The target is the sulfur carrier subunit of bacterial molybdopterin synthase, a small protein that carries sulfur on its C-terminal Gly-Gly for molybdenum cofactor synthesis. The sequence shown may be one domain of it.

Target sequence: MKIELLLFASLKEKVGKSQVVVETNEHCTVQSLLDALFIQHPATNPFAKSIVVSVNREFADRGQVIQANDEVAIFPPVSGG

The site is a mostly hydrophobic patch with charge at one edge. Val52, Ser54 and Phe75 lie in strands, while Phe8, Ala9, Arg57, Glu58, Phe59, Pro76, Pro77, Val78 and Ser79 lie in loops. The binder is an antibody Fv, a VH paired with a VL, and each chain is numbered sequentially from its first residue.

Starting design: VH: EVKLLESGPGLVAPSESLSITCTISGFSLTRDAVSWIRQPPGKGLEWLGVIKASGITFFNSLFKSRLSITRDNSKSQVFLEMDSLQTDDTAMYYCAKELLPGVMDYWGQGTSVTVSS VL: EIVMTQSPKFMSTSIGDRVNITCKATQNVRVFVTWYQQKPGQSPQALIFLASIRLTGVPARFTGSGSGTDFTLTINNVKSEDLADYFCLQESPTERTFGSGTKLEIK

The predicted pose of the binder on its target:
């Protein structure tokens, strides 16, 4: 399935886009989505450990399951990069 | 343009109930959460509760027994009810839109409530 | 119950100074802290969320740092319009708690 991720702050600046598409398996967690993101969009790799994820305007843990129609956003909470 | 506007009674007698209406525009109650906050004169901010896009409510544990938050999505209105008011419930009452949990990006101007006999 | 303790309660500073306002949580709140500014006679406005991310339109001289229990709002090159009360807020799944507040005065 394809998931559209909204990018904010320094992630948006580093990638140069406000959103990206990530292809992933049908049984996708937040963590597996991020792993796919880092492979498919390598400019995001510097943020890998510090990314915060929201799903449908709620903060999400790395183990949370993603549905195909979920609104997913990612934030780099550490300013330093 | 996102706007929120509080409308309340102004003056309430002790032991009576408070009802405040928050009228919103520029966003949908089925998409964004709305929080209620109050500020006693010359004091800090106290979070009262939230109604989420799903309709689920959470309340500050200190006020939970006296609070109710409801909404009418078709009228773009959120309602705060508080029971058994005392003089220390005198405050400015605000509603605010949440961008994310705890991130209140748009606030109403507030409505002043005085509890006095 | 999570308590957010701010310090100082009051601060008097000069234009151009660097100011630090701290907020301590009684429990680990990770990065889920938002900073608010309230100018005299106005509603509060969010400045910084997730401890360090500025909201749109917030000047770069405002920065946030910290994680866990200790958080700092820094105002570099203080300007006269920064005269306000400042509040931190922690968020958890079911509750939000404001800090006690800091009043910033300009000499």

None of these antibodies has been made or assayed: the structures and the effects on binding are all computed predictions.

In the starting model, VH covers the charged edge. Arg31 in CDR-H1 forms a salt bridge with target Glu71 but also sits near Arg57, a like charge. Asp32 pairs with Arg57, and Lys52 in CDR-H2 pairs with Glu58. In CDR-H3, Leu100 packs against Arg57, Phe59 and Phe75, and Pro101 against Glu58 and Phe59. VL covers the greasy side: Val31 meets Pro77, Phe32 meets Val52 and Phe59, Phe49 meets Phe75, Leu50 meets Val52, Phe59 and Phe75, and Ile53 meets Ala9, Phe75 and Pro76.

The first mutant combines VH leucine 99 to phenylalanine, VH proline 101 to valine and VL serine 52 to phenylalanine. Leu99, in CDR-H3, makes only slight contact with Arg57; Pro101 covers Glu58 and Phe59; Ser52, in CDR-L2, grazes Pro77 and Val78. Together the mutations are predicted to be strongly damaging, and the starting design remains the best design so far. The model finds no reliable placement on the target, so there are no new contacts to read. One possibility is that the two added aromatic rings are too bulky for their surroundings, but the three mutations cannot be separated.

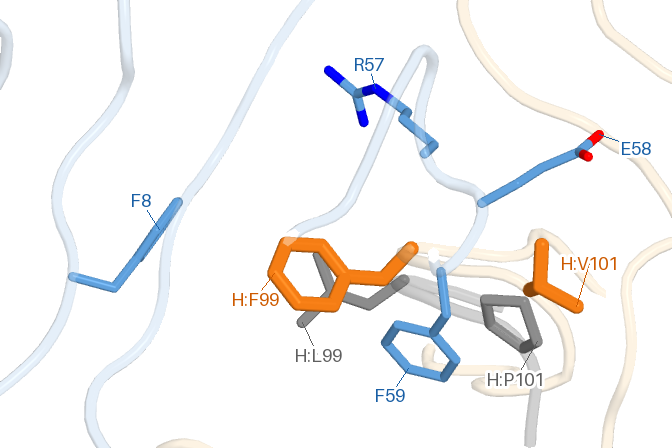
VH proline 101 to valine and leucine 99 to phenylalanine near target Phe8, Arg57, Glu58 and Phe59, with the old side chains gray, the new ones orange and the target's residues blue. The close-ups each come from a single predicted structure, whose polar contacts are dashed; only those that persist from model to model count as bonds in the text.

Another mutant carries VH leucine 100 to tryptophan, VL leucine 50 to alanine and VL serine 52 to arginine. The two leucines, in CDR-H3 and CDR-L2, both pack on Phe59 and Phe75, with Leu100 also against Arg57 and Leu50 also against Val52. Ser52 still only brushes Pro77 and Val78. The combination is predicted to be strongly damaging and is not kept. Its binding pose is too uncertain to assign contacts. Alanine is much smaller than leucine, so a loss of hydrophobic cover at position 50 may contribute, though the shared result does not prove it.

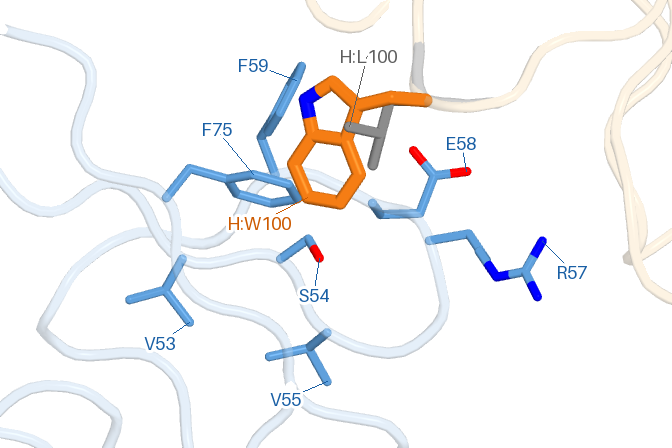
VH leucine 100 to tryptophan, superposed on the earlier design's pose, near target Arg57, Phe59 and Phe75.

Two conservative mutations come next: VH aspartate 32 to asparagine, in CDR-H1, and VL serine 52 to threonine. Asp32 holds a salt bridge with Arg57, and Ser52 has its light contact with Pro77 and Val78. The pair is predicted to be advantageous, so both mutations are carried forward in the best design so far. Yet Asn32 now touches Arg57 only lightly, and Thr52 contacts the same two residues as lightly as serine did. These contacts do not explain the gain, and nothing here shows which mutation provides it.

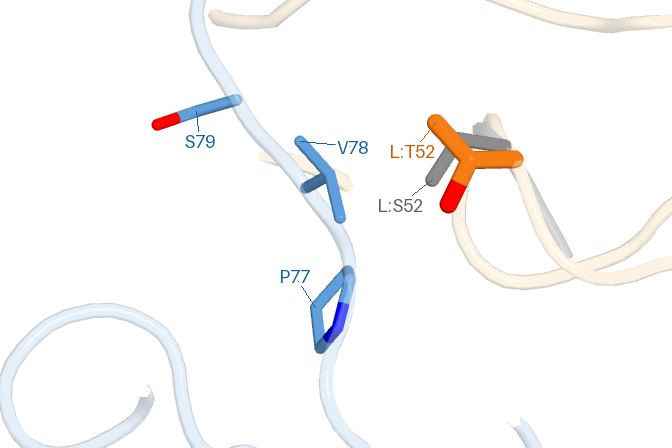
VL serine 52 to threonine near target Pro77, Val78 and Ser79.

On that background, a mutant changes VH leucine 100 to tyrosine, VL phenylalanine 32 to methionine and VL leucine 50 to serine. Leu100 packs on Arg57, Phe59 and Phe75; Phe32, in CDR-L1, on Val52 and Phe59; and Leu50 on Val52, Phe59 and Phe75. The prediction is strongly damaging, and the best design so far stands. The complex cannot be modelled with confidence, which leaves the new side chains without assigned partners. Serine is small and polar, so it is probably a poor replacement for leucine among these hydrophobic residues, although three mutations share the loss.

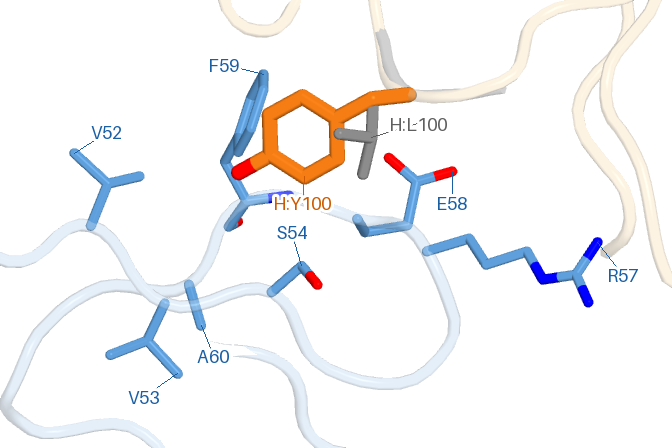
VH leucine 100 to tyrosine, superposed on the earlier design's pose, near target Arg57, Glu58 and Phe59.

The following mutant has VH leucine 99 to methionine, VL phenylalanine 32 to tyrosine and VL leucine 50 to lysine. Leu99 has its slight contact with Arg57, while Phe32 and Leu50 pack on the hydrophobic patch as before. This set, too, is predicted to be strongly damaging, and none of it is retained. The model gives no dependable arrangement at the site. A likely contributor is the charge of lysine, which is costly to bury beside Val52, Phe59 and Phe75, but the other two mutations are not cleared.

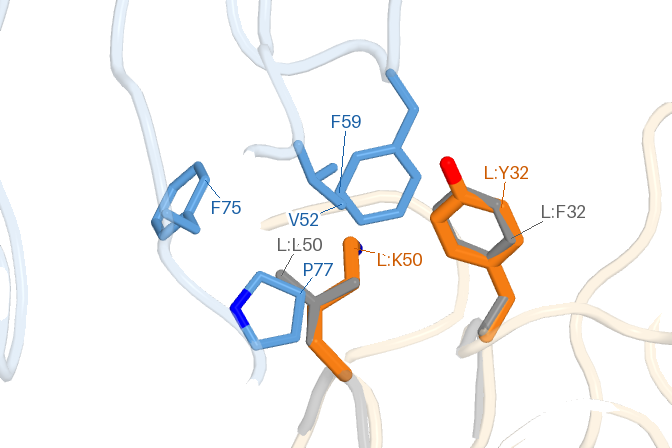
VL leucine 50 to lysine and phenylalanine 32 to tyrosine, superposed on the earlier design's pose, near target Val52, Phe59, Phe75 and Pro77.

In another mutant, VH arginine 31 becomes valine and VL threonine 52 becomes valine. Arg31 is in a mixed setting, bridged to Glu71 but close to the like charge of Arg57; Thr52 lightly touches Pro77 and Val78. The double mutant is predicted to be strongly damaging, so arginine and threonine stay. No trustworthy pose emerges. Valine cannot replace the charge interaction with Glu71, which may matter, but the change at VL 52 is an equally open suspect.

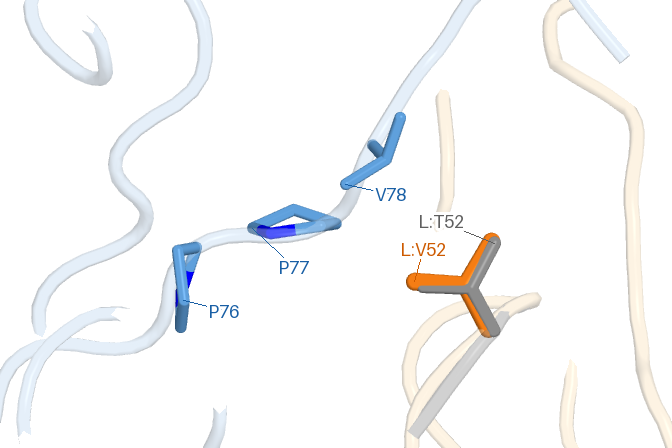
VL threonine 52 to valine, superposed on the earlier design's pose, near target Pro76, Pro77 and Val78.

A single mutation follows: VH leucine 99 to tryptophan. The leucine makes only its slight contact with Arg57. Tryptophan is predicted to be strongly advantageous, and it joins the best design so far. Trp99 now packs on Phe8 and Phe75, and elsewhere VH Lys97 is no longer close to the like charge of Arg57. The large aromatic side chain probably reaches hydrophobic surface that leucine leaves uncovered. With no other mutation present, the gain belongs to this one.

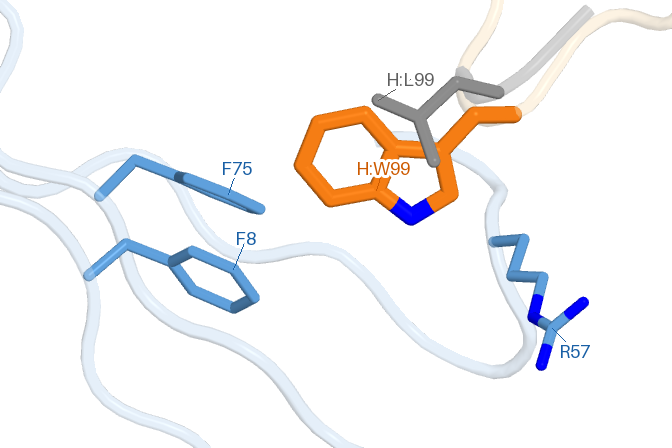
VH leucine 99 to tryptophan near target Phe8, Arg57 and Phe75.

The neighbouring residue is then changed alone, VH leucine 100 to tryptophan. Leu100 still packs on Arg57, Phe59 and Phe75. Here the same replacement is predicted to be strongly damaging, and leucine is kept. The model cannot settle the mutant on the target. The larger side chain may not fit the space that leucine fills. This test isolates the mutation in the current background, which the earlier triple mutant could not do.

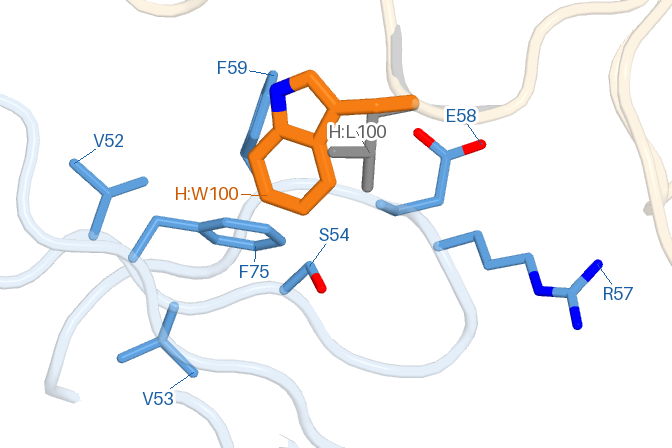
VH leucine 100 to tryptophan, superposed on the earlier design's pose, near target Arg57, Glu58, Phe59 and Phe75.

A further mutant pairs VH asparagine 32 to isoleucine with VL leucine 50 to asparagine. In the current model Asn32 forms a hydrogen bond with Arg57, and Leu50 keeps its packing on Val52, Phe59 and Phe75. The pair is predicted to be strongly damaging and is dropped. With no clear pose, its contacts remain unknown. The swap puts a nonpolar side chain beside arginine and a polar one among hydrophobic residues, a probable mismatch of polarity, but the share of each mutation is unresolved.

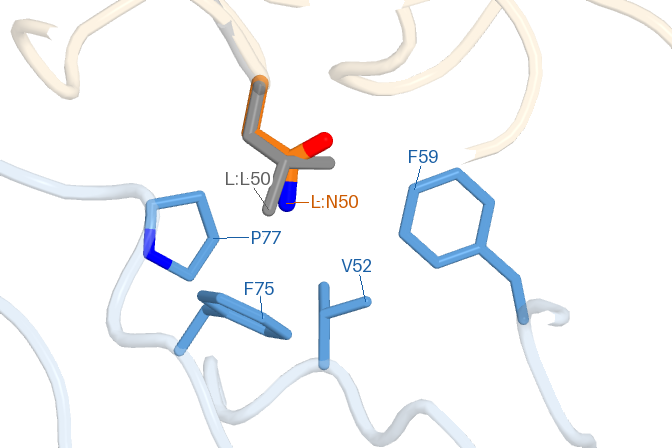
VL leucine 50 to asparagine, superposed on the earlier design's pose, near target Val52, Phe59, Phe75 and Pro77.

Two CDR-H3 positions change together in the next mutant: VH tryptophan 99 to glutamine and VH proline 101 to phenylalanine. Trp99 packs on Phe8 and Phe75, Pro101 on Glu58 and Phe59. The outcome is predicted to be strongly damaging, and the best design so far is unchanged. The modelled complex loses its definition. Polar glutamine is unlikely to replace the hydrophobic contact of tryptophan, though the effect of phenylalanine at 101 is mixed in with it.

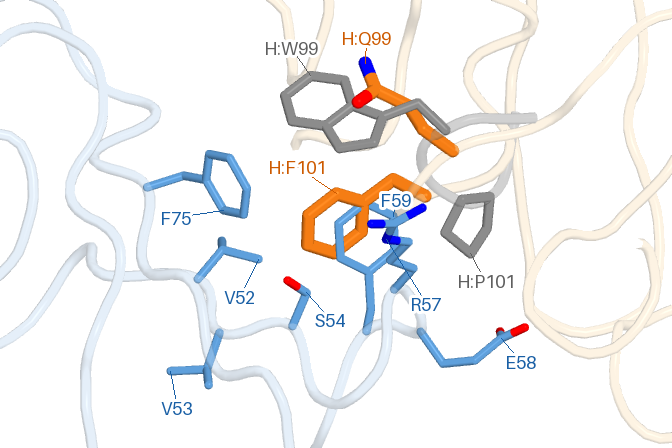
VH proline 101 to phenylalanine and tryptophan 99 to glutamine, superposed on the earlier design's pose, near target Arg57, Glu58, Phe59 and Phe75.

Next come VH proline 101 to alanine, VL leucine 50 to phenylalanine and VL threonine 52 to isoleucine. Pro101 and Leu50 have their usual partners. Thr52 is now better engaged than at first: its side chain hydrogen-bonds to the backbone of Pro77 and packs on that residue. The triple mutant is predicted to be strongly damaging, and all three original residues remain. No contacts can be assigned with confidence. Isoleucine cannot make threonine's side-chain hydrogen bond, which may be part of the cost, but any of the three could be responsible.

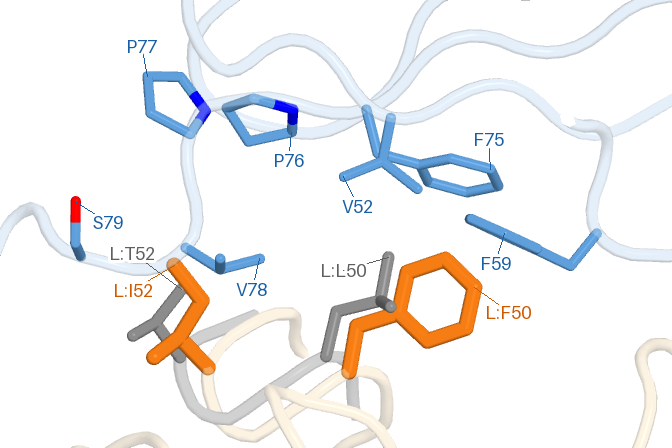
VL leucine 50 to phenylalanine and threonine 52 to isoleucine near target Phe59, Phe75, Pro77 and Val78.

Another VH pair is arginine 31 to serine with leucine 100 to isoleucine. In this background Arg31 is noted only for its closeness to the like charge of Arg57, while Leu100 packs on Arg57, Phe59 and Phe75. The double mutant is predicted to be strongly damaging, and neither mutation is adopted. The pose is again unreliable. Removing a like charge might be expected to help, so the contacts of Arg31 do not account for the result; the different shape of isoleucine at position 100 is one possible cause.

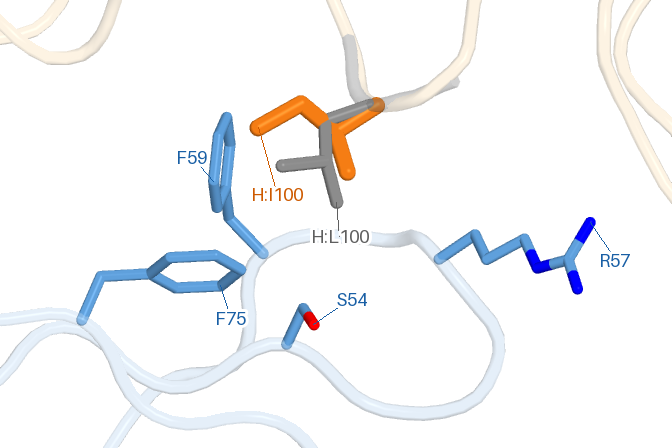
VH leucine 100 to isoleucine, superposed on the earlier design's pose, near target Ser54, Arg57, Phe59 and Phe75.

The next mutant joins VH arginine 31 to aspartate, VL alanine 51 to threonine and VL glutamate 91 to tyrosine. Arg31 lies near Arg57; Ala51, in CDR-L2, has no steady contact with the target; Glu91, in CDR-L3, only skims Phe59. The trio is predicted to be advantageous, and all three mutations enter the best design so far. Tyr91 packs on Phe59, and Ile53 strengthens its contacts with Ala9 and Phe75, while VL Phe32 loses its packing on Val52. Asp31 touches Arg57 lightly, and Thr51 still has no steady partner. The aromatic ring of Tyr91 probably suits Phe59 better than a charged glutamate, but the gain belongs to the set.

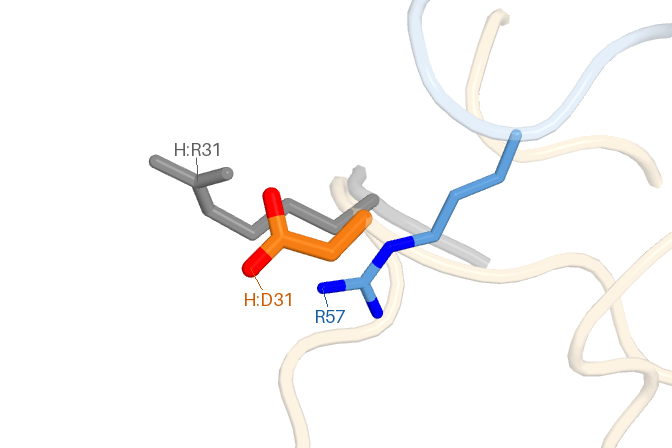
VH arginine 31 to aspartate near target Arg57.

A mutant of three close substitutions has VH asparagine 32 to glutamine, VL phenylalanine 32 to leucine and VL phenylalanine 49 to methionine. Asn32 hydrogen-bonds to Arg57, Phe32 packs on Phe59, and Phe49, a framework residue, packs on Phe75. The prediction is strongly damaging, and the mutations are left out. This time most contacts can be read: Gln32 packs on Arg57 without the hydrogen bond, Leu32 still meets Phe59, and Met49 still meets Phe75. Trp99, however, loses its packing on Phe75. That lost hydrophobic contact may explain part of the penalty, but not which mutation causes it.

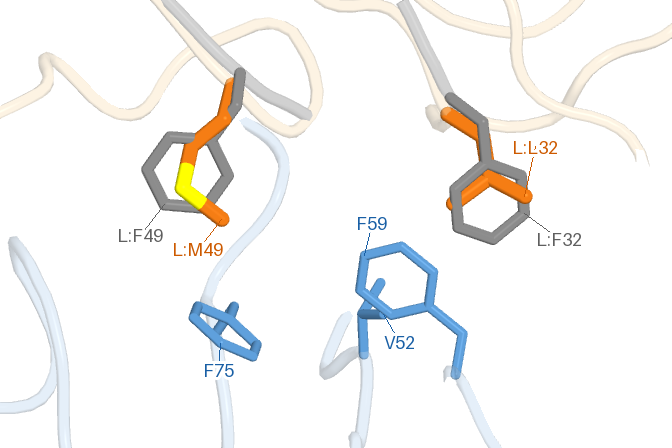
VL phenylalanine 32 to leucine and phenylalanine 49 to methionine near target Val52, Phe59 and Phe75.

VH proline 101 to glutamate is tested by itself. The proline packs on Glu58 and Phe59. Glutamate is predicted to be strongly damaging, and proline stays. Glu101 keeps those packing contacts and gains two hydrogen bonds, one between its backbone and that of Arg57, the other from its side chain to the backbone of Phe59. Yet the whole pose shifts: Trp99 loses Phe75, and VL Val31 trades Pro77 for Val78. A negative charge next to Glu58 is a plausible source of the trouble, and the added hydrogen bonds evidently do not compensate in the prediction.

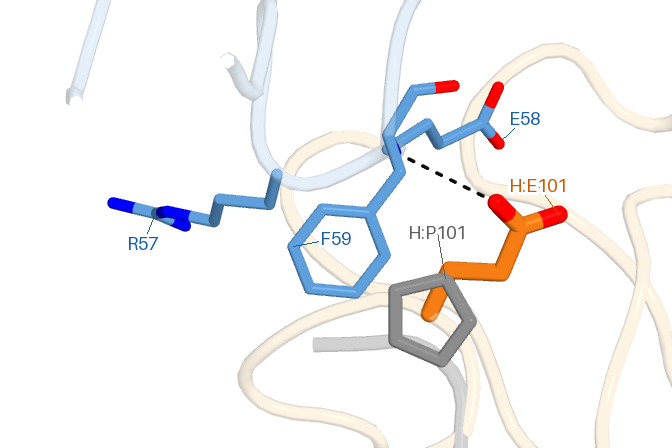
VH proline 101 to glutamate near target Arg57, Glu58 and Phe59.

The overall best is therefore the design with asparagine 32, aspartate 31 and tryptophan 99 in VH, and threonine 52, threonine 51 and tyrosine 91 in VL. It is predicted to be far better than the starting design, with a confidently modelled interface.

Best design: VH: EVKLLESGPGLVAPSESLSITCTISGFSLTDNAVSWIRQPPGKGLEWLGVIKASGITFFNSLFKSRLSITRDNSKSQVFLEMDSLQTDDTAMYYCAKEWLPGVMDYWGQGTSVTVSS VL: EIVMTQSPKFMSTSIGDRVNITCKATQNVRVFVTWYQQKPGQSPQALIFLTTIRLTGVPARFTGSGSGTDFTLTINNVKSEDLADYFCLQYSPTERTFGSGTKLEIK

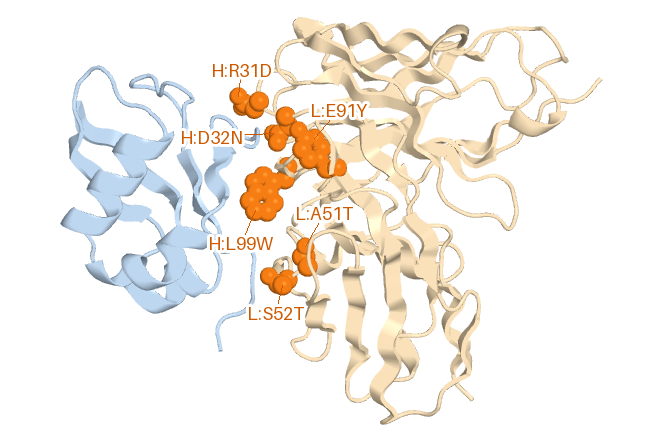
The whole complex, with the target pale blue, the binder pale orange and the side chains that differ from the starting design shown as orange spheres.

What the predictions favor is a hydrophobic center with a few well-matched polar contacts at its edge. The clearest lessons come from single mutations in CDR-H3: a large aromatic at VH 99 to cover Phe8 and Phe75, leucine rather than tryptophan at VH 100 against Arg57, Phe59 and Phe75, and proline rather than glutamate at VH 101, beside Glu58. Other replacements at 100 and 101 also do poorly, but always in company.

On the VL side, Leu50 sits among Val52, Phe59 and Phe75. Every mutant that replaces it, whether with a small, polar, charged or aromatic residue, is predicted to be strongly damaging, though never alone, so keeping leucine is the cautious choice. The same caution applies to the aromatics Phe32 and Phe49. Tyr91 offers Phe59 another aromatic partner, and Thr52 combines packing on Pro77 and Val78 with a side-chain hydrogen bond to their backbone; both arrive in favorable combinations. Val31 and Ile53 add hydrophobic cover but are never varied.

Around Arg57, asparagine at VH 32 supplies a hydrogen bond, and aspartate at VH 31 removes a like charge, although neither is tested alone. Lys52 keeps a sensible salt bridge with Glu58 throughout. The main things to avoid are polar or charged side chains in the hydrophobic center, extra negative charge beside Glu58, and the assumption that more hydrogen bonds mean a better predicted binder.